# Mutational analysis of a minibinder against HxsD

The target was the His-Xaa-Ser system protein HxsD from Gammaproteobacteria.

Target sequence: MKLRAAISASPYDADYDMALMYCFDSVQNYCFSLTRAPNSDEIEVMVVDQVNHKTDDLTLQLHRNHLKAIINFALAKLLDGHEEYVIEFTANEQEHENLQRSLEKIFEGKKGLSICTF

Starting binder sequence: NKKLSAEERKERLRLTLIAKKLWRAFGEKIAEENGSVSPSDFPPFPFEEFSIEELKAVIEALRRALQ

A model of the two together, with the target as the first chain:
């Protein structure tokens, strides 16, 4: 699944007590979102519009201008059937650093996050 | 009908996510109160079509309902 998305991300949203990343493709009307509460051992994935599941098994690569998410087959069937998401975005350096910090909070204590910005 | 600034667009995205999560939580609360009904019995609400003001109003209503 390939998306061209606008992104809102925060390492901590004090009003709603979570780390978040929300990616939205307005042309396809399709979201990809990761959230995690401070007391949770699971990441909640939201796709399409409001198709949500929690998981411990998620791979995410942060590149300079895209994200690559890989999910296992079982989770993909519970969502919308896609095992891979490529999410293209535009971000300045400050926005990219904020996105990285947000993902680091979401994946805190977990494997699966790779930062591939060279 | 005014175009949003870059910061307003990011705020709107944030509020959209929050509204979707609170809507899901509300559906789960109602399902729990009425027995074993799936949260999927609550169809997606078109929050992407809402203004910032509409999103804030819905979020406030949902937060009150979840208390």
């Amino acid at each position: 699944m390939k998306l061209r998305a606008a992104i809102s991300a925060s390492p901590y949203d004090a009003d709603y007590d979570m780390a978040l990343m929300y990616c939205f493709d307005s042309v396809q009307n399709y979201c990809f979102s990761l959230t995690r509460a401070p007391n949770s051992d699971e990441i909640e994935v939201m796709v399409v519009d409001q198709v949500n599941h929690k998981t411990d098994d998620l791979t995410l690569q942060l590149h300079r201008n895209h994200l690559k998410a890989i999910i296992n087959f079982a989770l993909a069937k519970l969502l919308d059937g896609h095992e891979e998401y490529v999410i293209e975005f535009t971000a300045n350096e400050q926005e990219h650093e904020n996105l990285q910090r947000s993902l680091e909070k979401i994946f805190e204590g977990k494997k699966g996050l790779s930062i591939c910005t060279f | 009908n005014k175009k949003l600034s870059a910061e307003e667009r990011k705020e709107r995205l944030r509020l959209t996510l929050i509204a979707k999560k609170l809507w899901r939580a509300f559906g789960e609360k109602i399902a729990e109160e009425n027995g074993s009904v799936s949260p999927s019995d609550f169809p997606p609400f078109p929050f992407e079509e809402f203004s910032i003001e509409e999103l804030k109003a819905v979020i406030e209503a949902l937060r009150r309902a979840l208390q």

All structures and mutation effects described here were computed predictions, not measurements.

## Helix 1 and the connecting loop

The first variant combined I18→S in binder helix 1 with F45→Y in the loop, and was predicted to diminish binding sharply. In the starting design, I18 lay against target Y16, and the backbone of F45 hydrogen-bonded to target Q50. The variant could not be placed reliably on the target, so its contacts were unknown. Losing a hydrophobic partner for Y16 was a plausible cause, though not an isolated one. The starting design remained the reference.

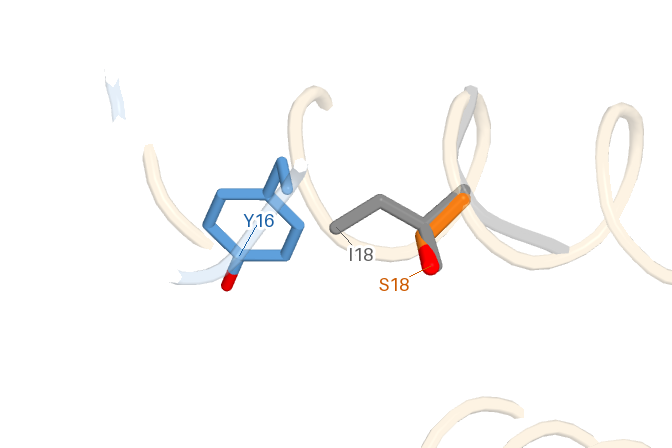
I18→S near target Y16, with the old binder laid onto the new pose, the old side chain in gray, the new one in orange and the target residue in blue. Only one of the repeated predictions is pictured each time, with dashes for its possible hydrogen bonds; the description keeps to bonds found in a majority of the models.

A6→R with E48→D was expected to enhance affinity. A6 had no stable partner, whereas the long, positively charged R6 formed a salt bridge with target E95, a likely source of the gain even though binder E7 now also lay near that acid. The shorter D48 stayed against target F24 but, in this model, lacked both the hydrogen bond to target Y22 and the close approach to target D49. This variant became the reference.

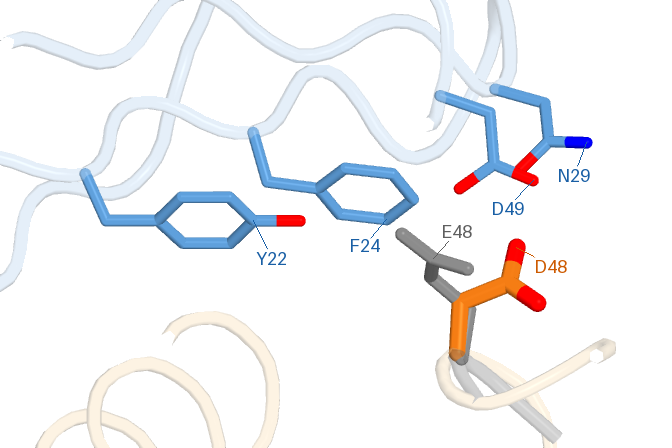
E48→D with target Y22, F24, N29 and D49.

Pairing P44→Y with R63→L was predicted to be damaging. Y44 added contact with target D49 to the proline's contact with Q50. In helix 2, however, R63 had rested on target Y16 and hydrogen-bonded to the backbone of target D15, while L63 only grazed Y16. That loss may have outweighed the broader loop contact, and neither mutation was kept.

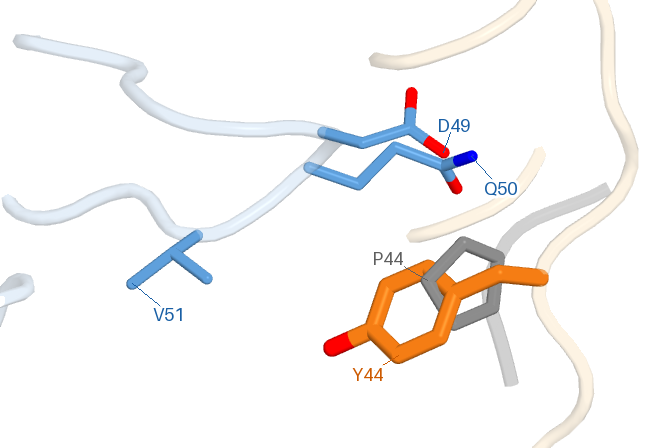
P44→Y beside target D49, Q50 and V51.

S36→G and P44→H together were predicted to boost binding, and both were carried forward. The contacts did not explain why: position 36 had no consistent target partner before or after, and H44 exchanged the proline's packing against target Q50 for a marginal contact with D49. Altered loop flexibility was one possibility, since a glycine was added and a proline removed.

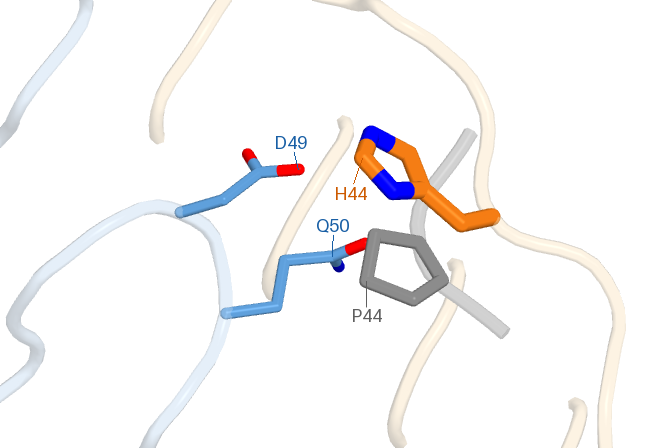
P44→H beside target D49 and Q50.

## The target's strand surface and its borders

L13→F with L22→M was expected to reduce affinity substantially. Binder L13 had fitted against target A6, I7, S8 and Y22; the phenylalanine reached F24 but lost I7. M22 kept only a trace of the leucine's contact with target Y16. Binder K10 gained packing against target E95, but the result suggested that one or both leucines suited their sites better than the replacements. Both leucines were retained.

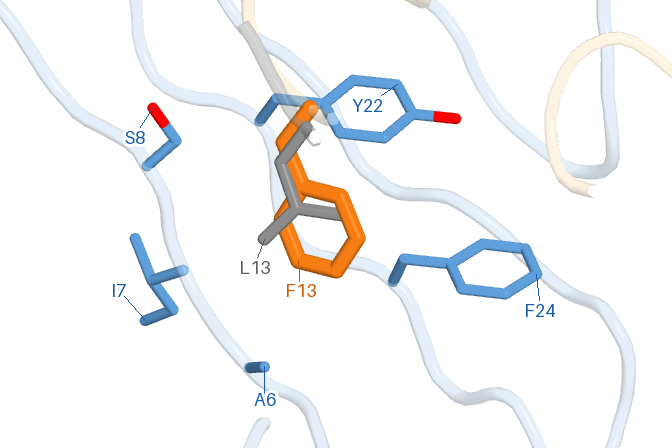
L13→F among target A6, I7, S8, Y22 and F24.

The variant carrying T16→I and F45→Y was predicted to diminish binding and was set aside. Isoleucine lay against target Y22 as threonine had, and either aromatic residue at binder position 45 only brushed target D49. These unchanged contacts offered no explanation.

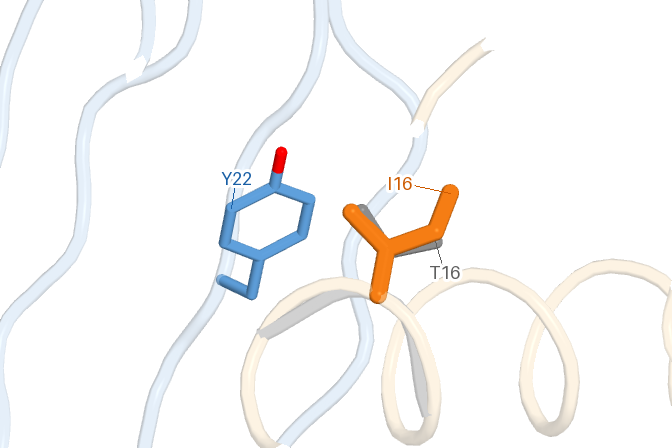
T16→I next to target Y22.

L22→A with R24→I was predicted to be tolerated, with essentially no change in binding. A22 gave up the contact with target Y16. I24 lost the arginine's salt bridge to target E44 but stayed against N52 and added Q50. Either the lost interactions mattered little or the new packing offset them. The reference was unchanged.

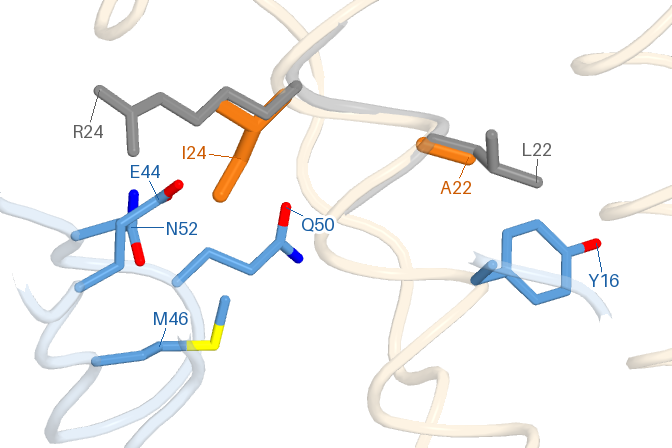
R24→I and L22→A with target Y16, E44, M46, Q50 and N52.

The exchanges R6→K and K20→R were predicted to be severely damaging and were not adopted. K6 preserved the salt bridge to target E95 but lost the arginine's packing there and its hydrogen bond to the target T90 backbone. R20 still hydrogen-bonded to target Y22 and the D49 backbone, yet lost the D49 salt bridge and the contacts with Q50. Binder L17 also parted from target M46, and binder D48 lost a hydrogen bond to Y22 that had reappeared in the reference. The bulkier guanidinium group may have fitted poorly at position 20; in any case, conserving both charges was not enough.

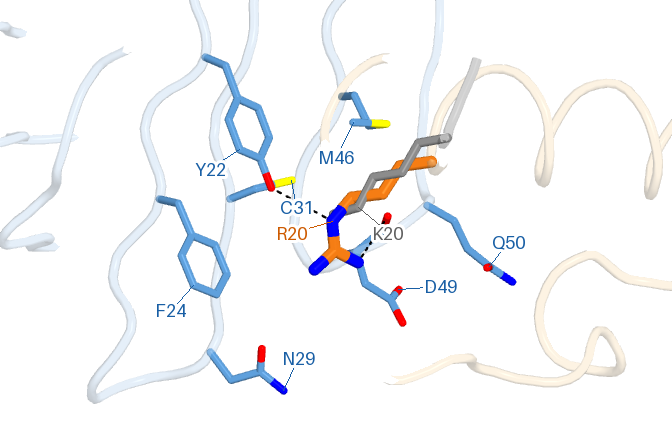
K20→R with surrounding target residues, including Y22, M46, D49 and Q50.

## Helix 2 and the binding face of helix 1

G27→K combined with R63→E was predicted to be advantageous. E63 kept the packing against target Y16 and added a hydrogen bond to it, while K27 only skimmed target Q50. Elsewhere, binder K10 gained packing with target E95, and binder R24 a hydrogen bond to target N52. A carboxylate is a good acceptor for a tyrosine hydroxyl, making E63 a plausible contributor, although it was not tested alone. The variant became the new reference.

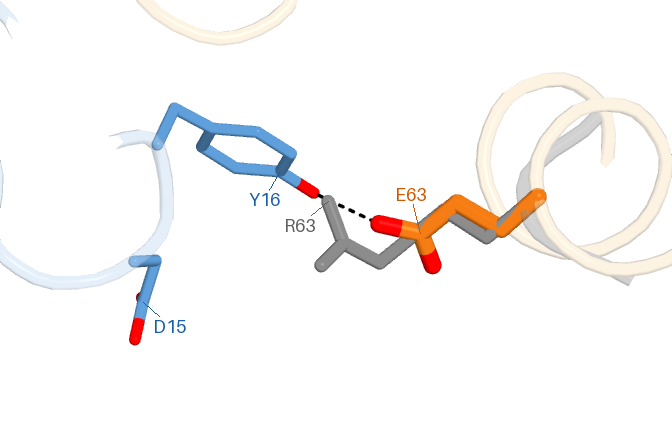
R63→E near target D15 and Y16.

A large drop in affinity was expected from K21→S with E63→L. K21 had stretched across target M18 and T35, hydrogen-bonding to T35 and forming a salt bridge with E44. Serine was too short to make more than glancing contacts. L63 remained against target Y16 but could not hydrogen-bond to it. Binder R24 switched from hydrogen-bonding with target N52 to pairing with E44, apparently without making up the deficit. The variant was discarded.

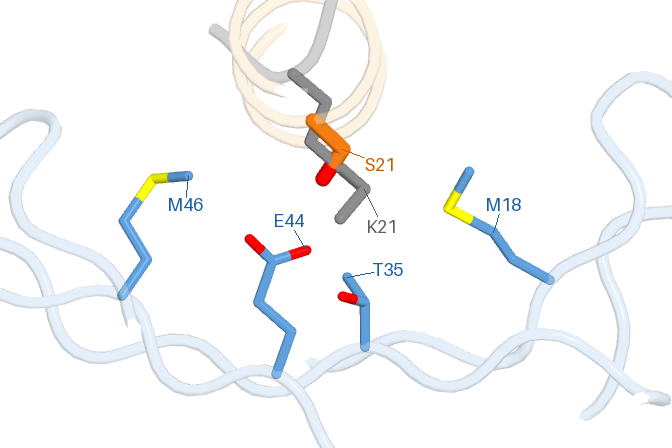
K21→S with target M18, T35, E44 and M46.

K10→T and L13→S were together predicted to diminish binding, and neither was retained. T10 kept the backbone hydrogen bond to target S8, which requires no particular side chain, but lost the salt bridge and packing with target E95. The small, polar S13 scarcely reached target S8 and Y22, where leucine had also covered A6 and I7. Both lost charge pairing and lost hydrophobic burial could have contributed.

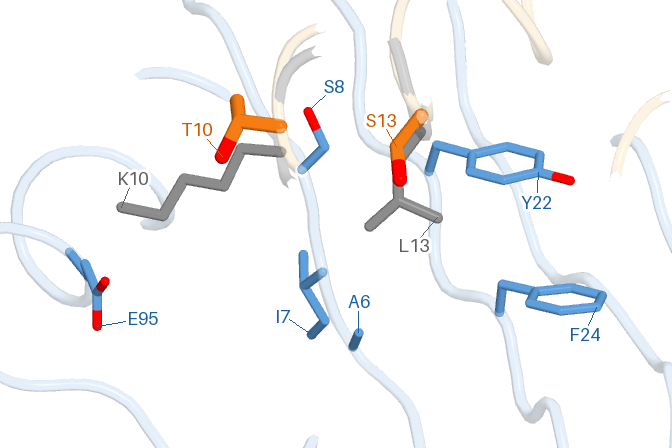
L13→S and K10→T with target A6, I7, S8, Y22, F24 and E95.

L17→V with R24→K was expected to leave affinity about the same. The smaller V17 still met target L20 and Y22 but no longer reached T35. K24 stayed against target N52, trading the arginine's hydrogen bonds there for a salt bridge with E44. Keeping a branched hydrophobic residue on L20 and Y22 may have preserved what mattered most at position 17. The reference was not replaced.

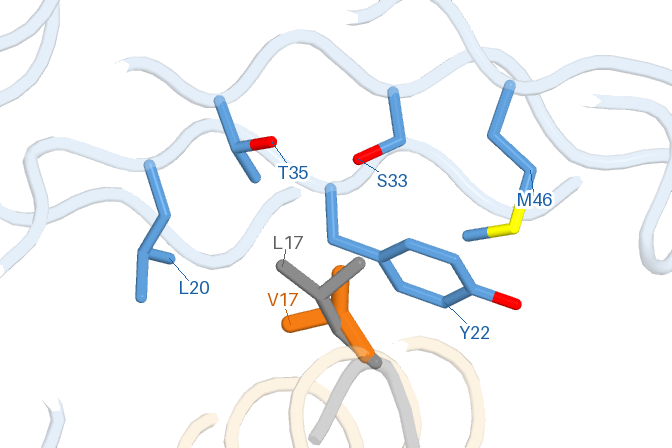
L17→V among target L20, Y22, S33, T35 and M46.

The combination of T16→A and R24→I was predicted to boost binding and became the reference. A16 gave up contact with target Y22, while binder L13 extended its packing to target F24. I24 lay against target Q50 in place of the arginine's interactions with N52. The small alanine may have let the helix settle more favorably. However, R24→I had previously appeared with another partner mutation and in another background, so that neutral result did not isolate the effect of A16.

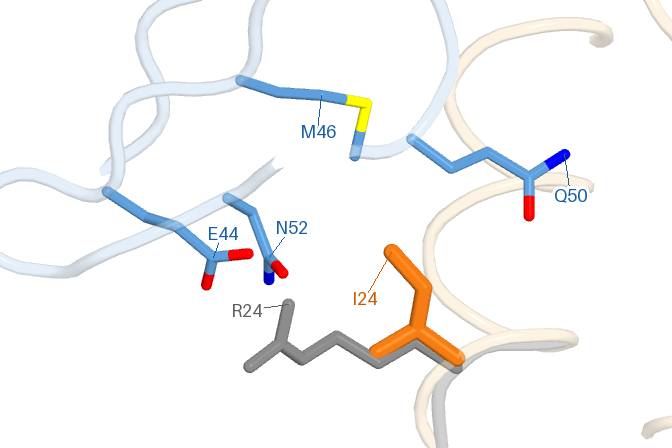
R24→I with target E44, M46, Q50 and N52.

L17→F with E63→I was predicted to be highly damaging. F17 kept the leucine's contacts with target L20, Y22, T35 and M46 and added S33, whereas I63 lost both the hydrogen bond and the packing with target Y16. Crowding by the aromatic ring, release of Y16 by helix 2, or both could have been responsible. Neither mutation was carried forward.

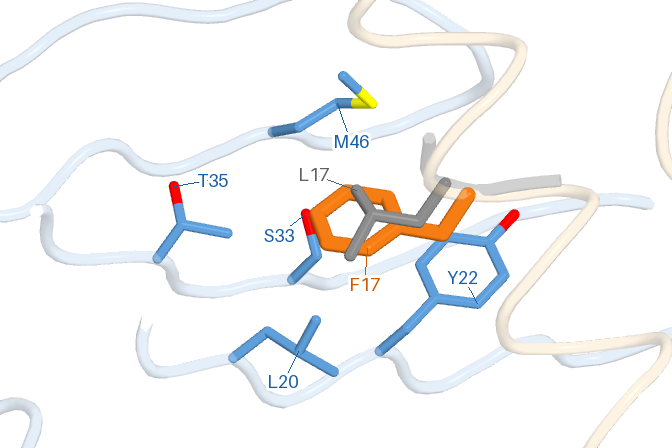
L17→F among target L20, Y22, S33, T35 and M46.

## The target's acidic loops and neighboring tyrosines

L13→Y and R14→L were expected to reduce affinity greatly, and the binder was modelled in a different pose. Y13 lay against target M46, Q50 and N52, away from the leucine's site around A6, I7 and S8. L14 met target Y16 in place of the arginine's salt bridges with D13 and D15. The shift suggested that L13, R14 or both helped to position helix 1, and the reference kept both.

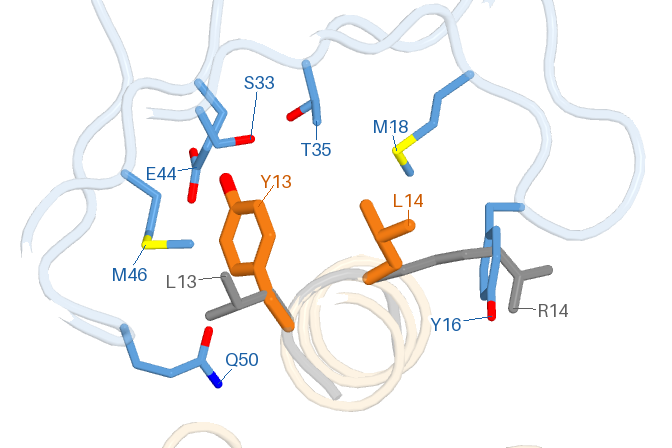
L13→Y and R14→L, with the old binder laid onto the new pose, near target residues including Y16, M46 and Q50.

H44→F with D48→R was predicted to diminish binding markedly and was rejected. F44 rested against target D49. R48 stayed on target F24, replaced the like-charge approach to D49 with a salt bridge and hydrogen-bonded to N29, but lost the aspartate's hydrogen bond to target Y22. Apart from that loss, the contacts looked favorable and did not account for so large a decline.

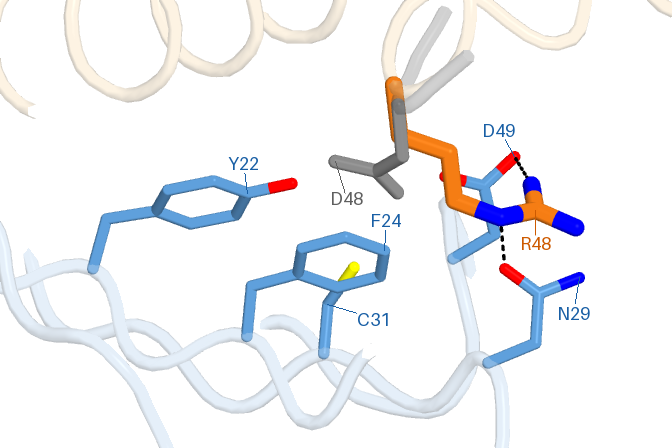
D48→R with target Y22, F24, N29, C31 and D49.

W23→H with E63→M was expected to reduce affinity. H23 formed a hydrogen bond to target Q50, which the tryptophan had hardly reached, and binder K27 formed another. M63, however, kept only a faint contact with target Y16, and binder L17 lost target T35. As in the other variants with a hydrophobic residue at position 63, the loss of a hydrogen bond to this target loop was a plausible cause. The reference stood.

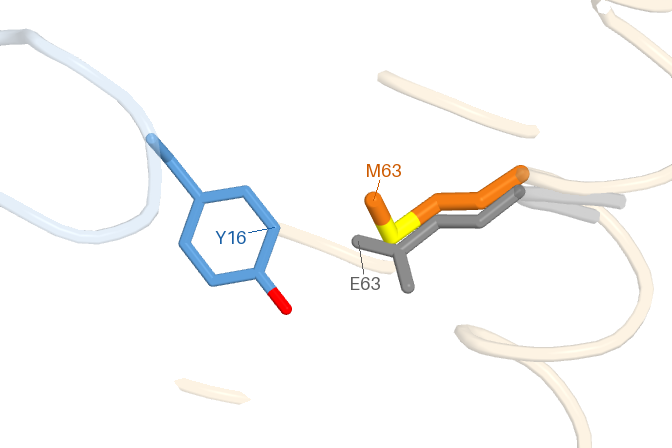
E63→M next to target Y16.

## The complete interface

The best design was the reference established by T16→A and R24→I, which also carried A6→R, G27→K, S36→G, P44→H, E48→D and R63→E. It was predicted to bind far better than the starting design, and its interface was modelled with confidence.

Final binder sequence: NKKLSREERKERLRLALIAKKLWIAFKEKIAEENGGVSPSDFPHFPFDEFSIEELKAVIEALERALQ

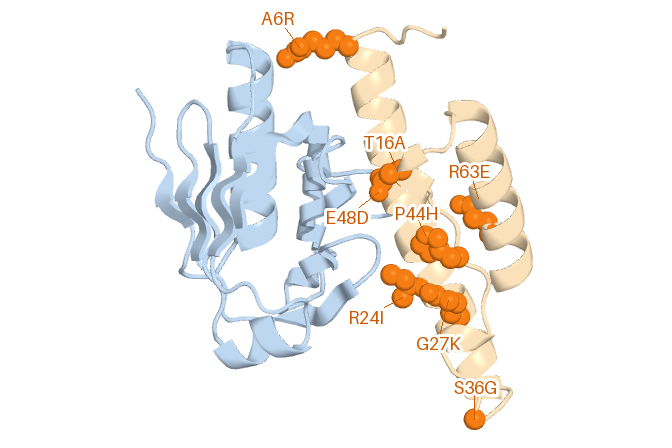
The whole final complex, with the target in pale blue, the binder in pale orange and side chains that differ from the start as orange spheres.

Because every variant carried two mutations, preferences at single positions remained inferences. The predictions favored a helix presenting aliphatic side chains to the target's strands: leucine at binder position 13 against target A6, I7, S8, Y22 and F24, and leucine, or possibly valine, at 17 against target L20 and Y22. Basic binder residues around this patch matched the target's acids, with R6 and K10 at E95, R14 at D13 and D15, K20 at D49, and K21 at E44. Lysine appeared well suited to positions 20 and 21, where it combined packing, hydrogen bonding and charge pairing.

At the edges, the favored arrangement met target Y16 with a hydrophobic I18 and a hydrogen-bonding E63, and target Y22 with a short acidic residue at binder position 48. Alanine at 16 and isoleucine at 24 were favored together, although position 24 also accommodated basic residues.

The predictions disfavored variants with aromatic residues at binder positions 13 or 17, serine at 13, 18 or 21, loss of the positive charge at 10 or 14, arginine at 20 or 48, or a hydrophobic residue at 63. Variants with tyrosine or phenylalanine at 44, or tyrosine at 45, also fared poorly. Additional contacts alone were an unreliable guide; the predictions favored preserving the aliphatic patch and the salt bridges and hydrogen bonds around it.